Reshaping a nanobody against a DUF1488 protein

The target was a DUF1488 domain-containing protein from Chitinolyticbacter meiyuanensis, and the starting design was a 123-residue nanobody. Every structure and outcome here is a prediction, with no binding measurements behind it. Residues are numbered sequentially along each chain, not by an antibody scheme.

Target: MNAPIRFALGCSFDFDRNGVAFYATHNGEEILCLVSEEALQEHFGADGGAQAFIDAFEFHRIEIERVAEKRIRNGDQEPIMLVSRDF

Starting design: QVQLQESGGGLVQAGGSLRLSCAASGQTSSLKLMGWFRQAPGKEREFVALIVLSSGRTYYADSVQGRFTISRDNAETTVYLQMNSLKPEDTAVYYCAARESKRLSSYDDFEYWGQGTQVTVSS

Predicted starting complex, target first:
Amino acid sequence: MNAPIRFALGCSFDFDRNGVAFYATHNGEEILCLVSEEALQEHFGADGGAQAFIDAFEFHRIEIERVAEKRIRNGDQEPIMLVSRDF
Amino acid sequence: QVQLQESGGGLVQAGGSLRLSCAASGQTSSLKLMGWFRQAPGKEREFVALIVLSSGRTYYADSVQGRFTISRDNAETTVYLQMNSLKPEDTAVYYCAARESKRLSSYDDFEYWGQGTQVTVSS
């Protein structure tokens, strides 16, 4: 399938969902994605408070978005929750 | 509109303890996050501790982990910082801060700040 998936540049740590929230757009629809704090700690080296999770996400954004893109094209239900197993 | 008032600062010897309080007034039902920051003279303001009001989950800066505890009074929108095993490097003005969103991109996103309370730890 060739419809583009585009990722917004912003992100934020979501204290209810315990992960870094970021958004994709596909077929004109906004899709909420999160990468869990556990995945950021275990796979991407995040340590400390919310800023550390945001920094780890930003440094590894390309890899994280690629995994999210796969999940979106697979038709997975929102929010797209990326956990440690996904990496 | 929310107003925050800190109390409990003072002078204490190294190894001692202090308990700070932050009372929130006004439209406090909209608050999602409350926390403590500190600023030593000539230094940038730094994060100390944070509590998520809906869940009670807490976060701490590495420099205070295990020594400081953030908590809250469920009956009132009052947040506390119990500071144990104080060191001279903990000397700073401590600020209470609050935020109406469960999401945070930067510590500059906090909307409400108190005027600060001085904590001085002597050797």

The nanobody sat over target F15, surrounding its ring with L33 from CDR1, L50, V52 and Y59 from CDR2, and L104 from CDR3. CDR3 ran alongside a target strand, with backbone hydrogen bonds from K102 to target F15 and from L104 to target F13. Around these, binder R57, K102 and R103 formed salt bridges with target E37, D16 and D14, respectively. This design was the first reference, and each candidate was built from and compared with the best design up to that point.

The first candidate changed L to Y at position 50, S to R at 54 and S to V at 105, and was a much poorer predicted binder. The old residues had packed on target F15 and hydrogen-bonded to target D16 and the C11 backbone, respectively. No reliable pose emerged to show which replacement hurt.

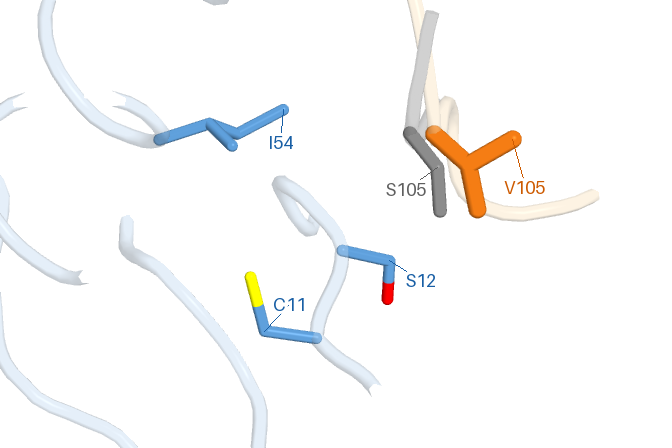
S to V at position 105 near target C11, S12 and I54, with the old side chain gray, the new one orange and target residues blue. The close-ups each come from a single predicted structure, whose polar contacts are dashed; some don't hold up in repeat predictions, and the text doesn't count them.

Replacing V with L at 52, R with K at 57 and R with K at 103 was predicted to be deleterious. V52 had rested on target F15, and the arginines had paired with target E37 and D14. Although lysine kept their charge, the pose became uncertain and the cause stayed unresolved.

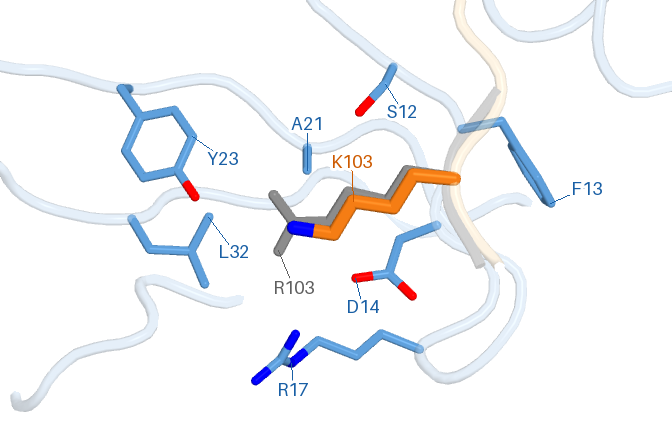
R to K at position 103, with target S12, D14, R17 and Y23.

Y to F at 59, R to P at 103 and L to A at 104 were together far inferior by the score, and the binder could not be placed reliably. Proline may have distorted the stretch paired with the target strand, while alanine offered much less surface to target F15.

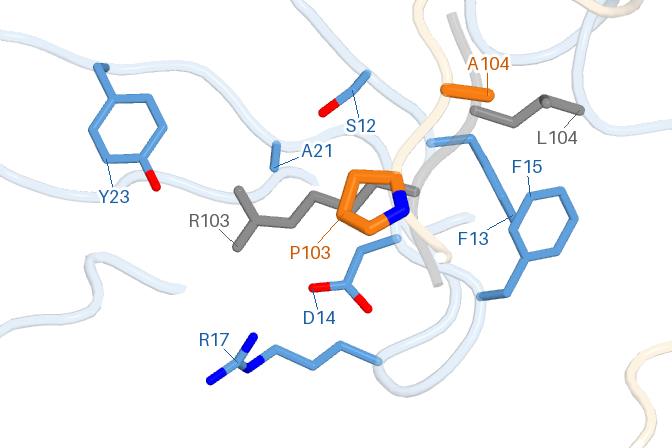
R to P at position 103 and L to A at 104, with target F13, D14 and F15.

A candidate with L to W at 50, S to R at 54 and Y to M at 107 was predicted to be severely damaging. Y107 had only grazed target G49, A50 and Q51, whereas L50 lay against target F15, where tryptophan may have been too large. No dependable pose was available to check this.

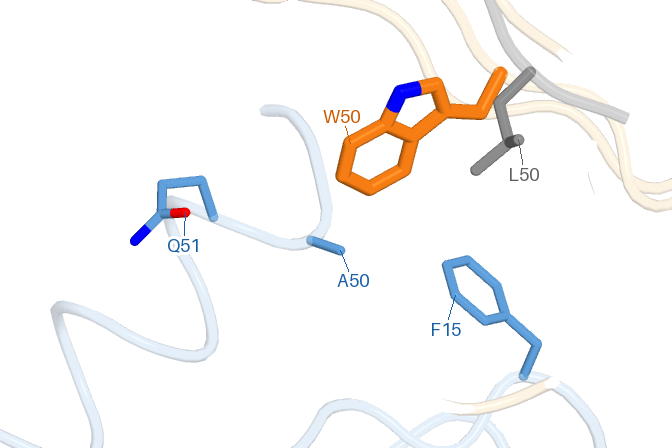
L to W at position 50, with target F15, A50 and Q51.

Combining S to Y at 54 with Y to F at 107 gave a poorer predicted binder. The bulky tyrosine displaced a serine that had hydrogen-bonded to target D16, but with the pose unresolved, neither replacement could be singled out.

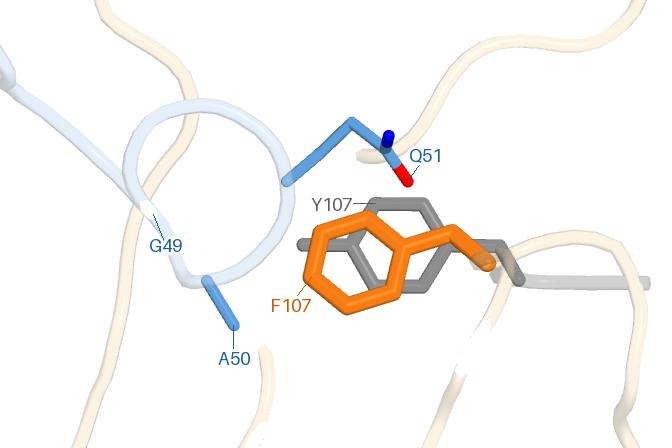
Y to F at position 107, with target G49, A50 and Q51.

Y to F at 59 with L to Y at 104 was predicted to be strongly deleterious. Both original residues had packed on target F15, and the new pair yielded no trustworthy pose. Perhaps a ring at 104 could not fit where leucine had.

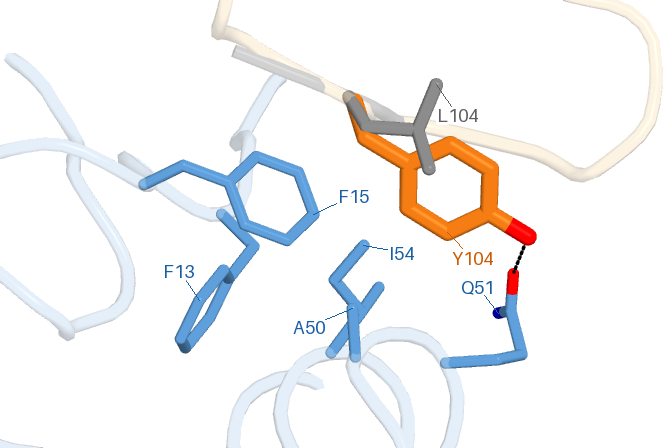
L to Y at position 104, with target F13, F15 and I54.

K to L at position 102, on its own, was predicted to be beneficial. Lysine had formed a salt bridge with target D16 but also lay near the positive target R17. Leucine kept the backbone hydrogen bond to target F15 and now packed against that residue, so added nonpolar contact and less repulsion probably outweighed the lost bridge. Elsewhere, binder Y59 gained a hydrogen bond to target E37, and binder R103 lost one to target Y23. This became the reference.

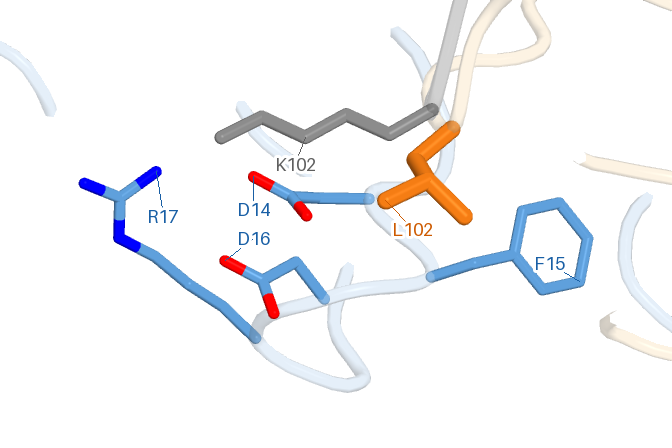
K to L at position 102, with target F15, D16 and R17.

Y to D at position 107 proved inferior by the score. In the reference, the tyrosine packed on target Q51 and hydrogen-bonded to its backbone, but the shorter aspartate made no lasting contact. Binder S105 also lost its bond to target C11, and extra packing by R57 and L102 apparently did not compensate.

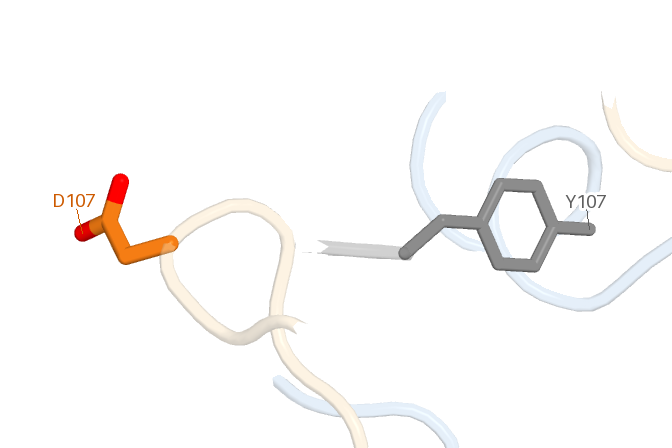
Y to D at position 107, with the old binder laid onto the new pose and no target residue close enough to draw.

Y to K at 107 was also predicted to be damaging. Lysine likewise failed to hold target Q51, and the S105 bond again disappeared. Since opposite charges behaved alike, the lost contacts seemed a likelier cause than charge.

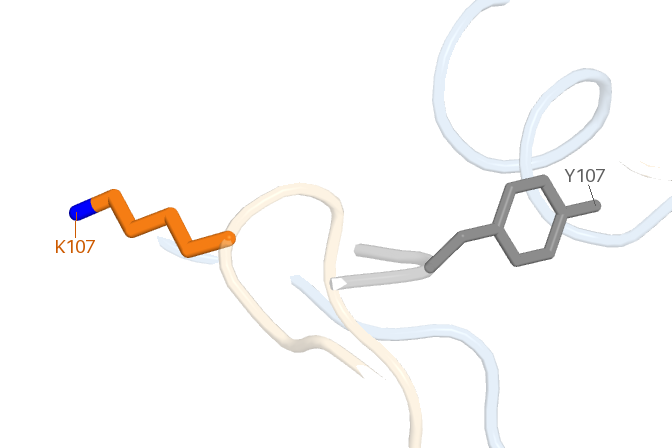
Y to K at position 107, with the old binder laid onto the new pose and no target residue near enough to show.

S to L at position 105 alone made a far poorer predicted binder, with no credible pose. The serine had hydrogen-bonded to the backbone of target C11. Leucine could not do that and may also have been too bulky so close to the strand.

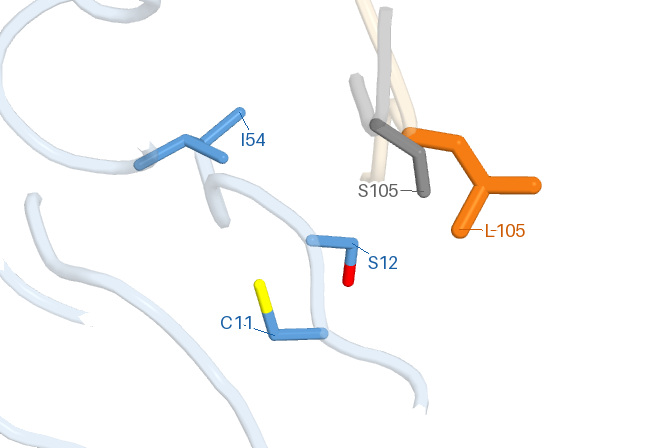
S to L at position 105, with target C11, S12 and I54.

R to F at position 103 was predicted to be neutral, and the reference stood. Phenylalanine still packed on target D14, giving up the salt bridge and the contact with target S12. Removing a positive charge near target R17 may have balanced those losses.

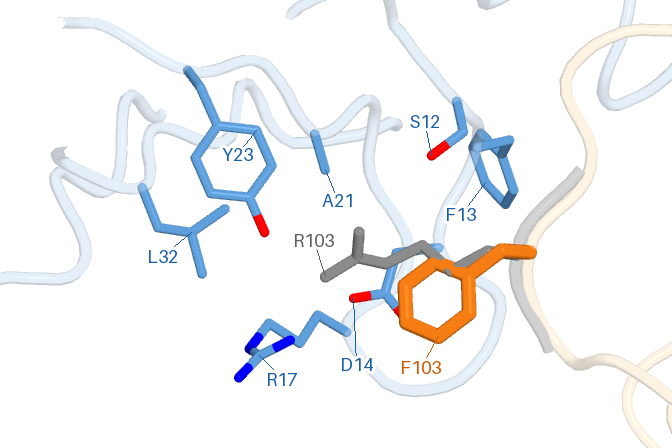
R to F at position 103, with target S12, D14 and R17.

Changing R to Y at 103, L to R at 104 and S to G at 105 was predicted to be highly damaging. This rewrote much of the segment lying along the target strand and left its placement undetermined. A charge in place of the leucine on target F15 was one plausible liability.

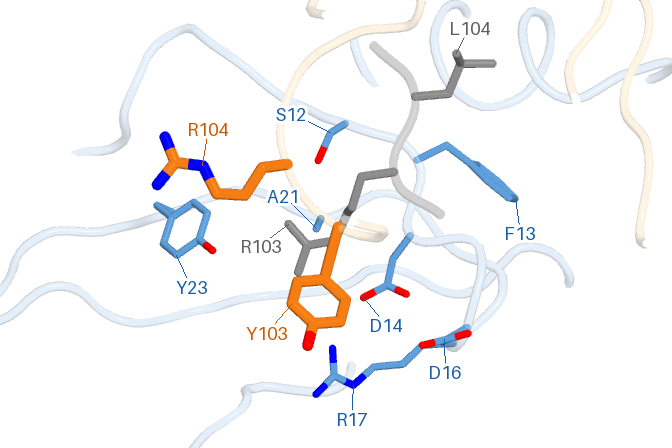
R to Y at position 103 and L to R at 104, with target S12, F13 and D14.

R to Q at 103 with Y to V at 107 produced a poorer predicted binder. Glutamine traded the salt bridge for hydrogen bonds to target S12 and D14, while valine merely brushed target Q51. The weakened Q51 contact was the likelier cost, though it was not isolated.

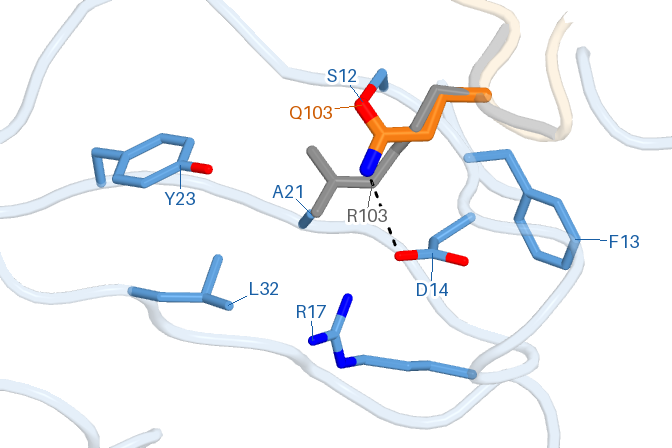
R to Q at position 103, with target S12, D14 and Y23.

Y to F at 59, L to I at 104 and Y to R at 107 came out greatly inferior by the score. Phenylalanine lacked the hydroxyl that had reached target E37, and isoleucine changed the shape presented to target F15. Without a reliable pose, the blame could not be divided.

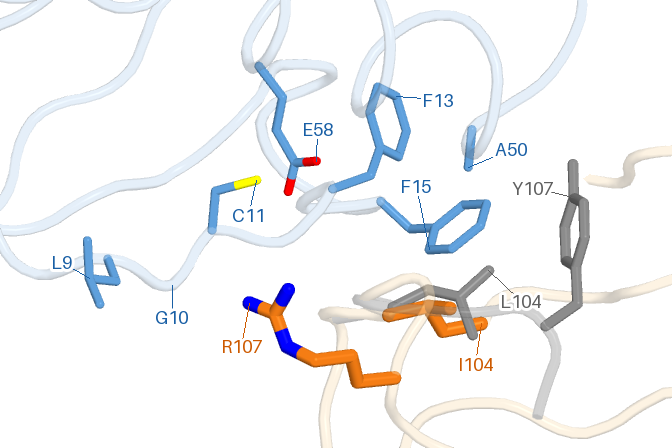
L to I at position 104 and Y to R at 107, with target C11, F13, F15 and A50.

Y to M at 59 together with Y to D at 107 was predicted to be advantageous. Methionine gave up the bond to target E37 but kept the packing on target F15 and F53 and extended it to F13, G49 and A50, probably because a flexible chain could follow this nonpolar surface. D107 now packed and hydrogen-bonded against target Q51. Binder R103 regained target Y23, while S105 lost target C11. Since aspartate alone had been unfavorable, methionine appeared to make the difference. Both replacements entered the reference.

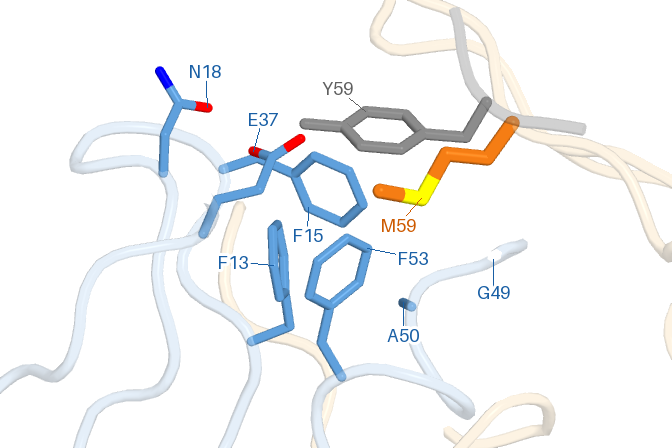
Y to M at position 59, with target F13, F15, G49, A50 and F53.

With L to M at 50, L to R at 102 and R to S at 103, the next candidate was a much poorer predicted binder and had no convincing pose. Two leucines on target F15 and the arginine on target D14 were gone. Restoring a positive charge at 102, near target R17, may have contributed.

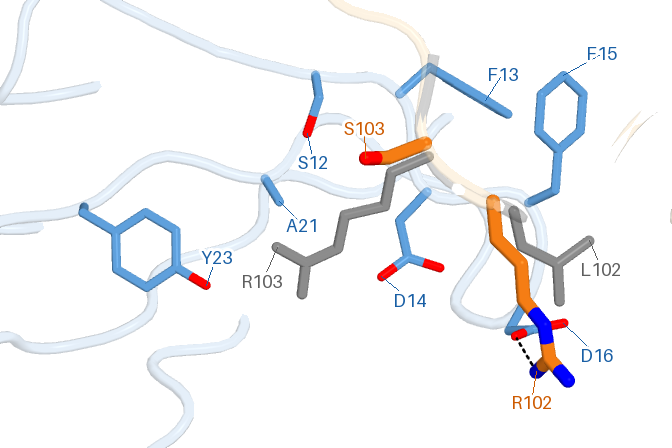
R to S at position 103 and L to R at 102, with target D14, F15 and D16.

R to K at 57, R to L at 103 and S to G at 106 were predicted to be strongly beneficial. K57 kept the salt bridge to target E37 and packed on target F15 and N18, where arginine had hydrogen-bonded to N18. L103 lay on target D14 without a salt bridge or the clash of charges with target R17. Glycine, like serine, only skimmed target Q51 and I54. Binder S105 gained a hydrogen bond to target S12, and D107 lost its bond to the target Q51 backbone. No single replacement could take the credit, and all were carried forward.

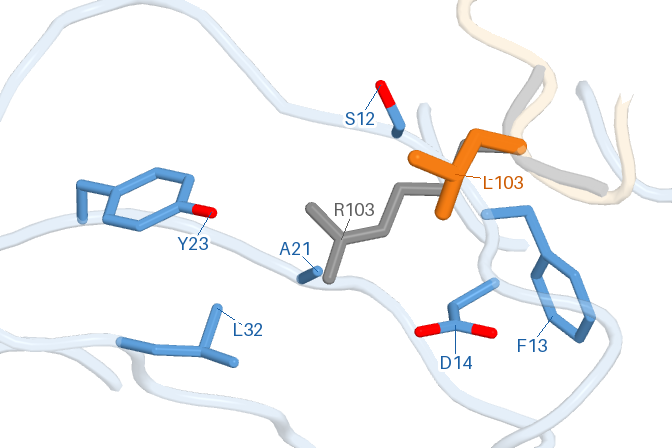
R to L at position 103, with target S12, D14 and Y23.

L to E at 33, L to A at 50 and L to I at 104 were predicted to be very deleterious. All three leucines had touched target F15. The pose was too uncertain to read, but introducing a charge and a gap beside that ring was a likely cause.

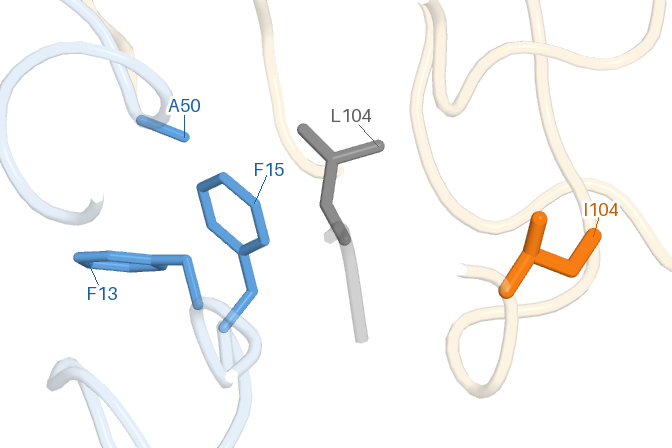
L to I at position 104, with the variant laid onto the earlier design's pose beside target F13, F15 and A50.

L to V at 50 with L to Q at 104 was inferior by the score. Both still packed on target F15, the backbone bond to target F13 survived, and binder L103 added contact with target S12. The contacts did not explain the loss, though smaller or more polar neighbors may have suited the ring less well.

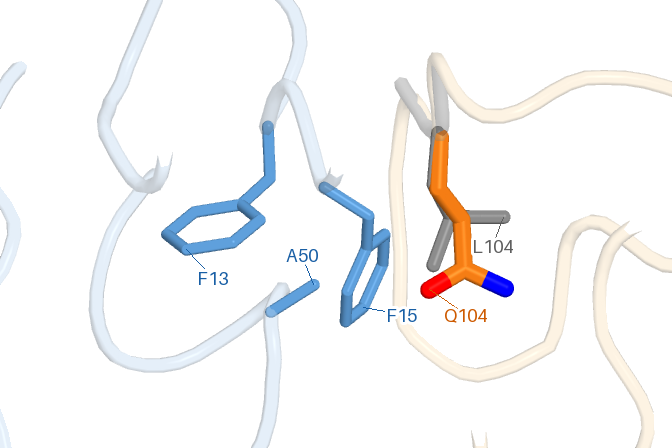
L to Q at position 104, with target F13, F15 and A50.

The best design overall therefore carried K57, M59, L102, L103, G106 and D107. It was a far better predicted binder than the start, with a confidently modelled interface.

Final design: QVQLQESGGGLVQAGGSLRLSCAASGQTSSLKLMGWFRQAPGKEREFVALIVLSSGKTMYADSVQGRFTISRDNAETTVYLQMNSLKPEDTAVYYCAARESLLLSGDDDFEYWGQGTQVTVSS

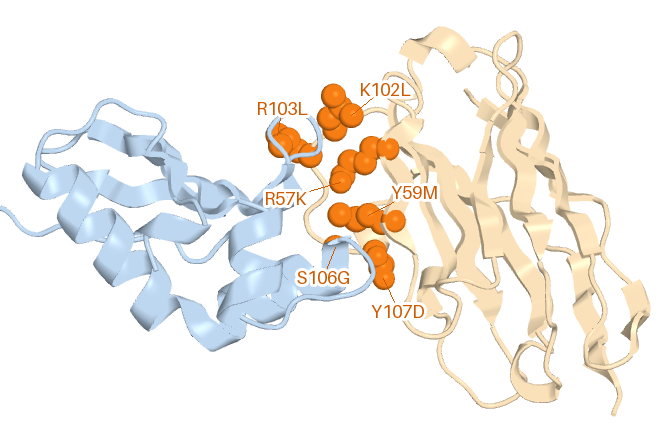
The whole final complex, with the target pale blue, the binder pale orange and side chains that differ from the start as orange spheres.

The predictions favored, above all, a close-fitting aliphatic enclosure for target F15: leucines at binder positions 33, 50, 102 and 104, valine at 52, and methionine at 59 reaching on to target F13 and F53. They also favored keeping the backbone pairing from 102 and 104, with lysine at 57 facing target E37 and a small polar serine at 105. Positive charges at 102 and 103 were dispensable despite the acidic target residues nearby, and aspartate at 107 held target Q51 only in designs with M59. The predictions argued against bulk at 105 and against disturbing L50 or L104, since every candidate that replaced either lost ground, although always alongside other changes.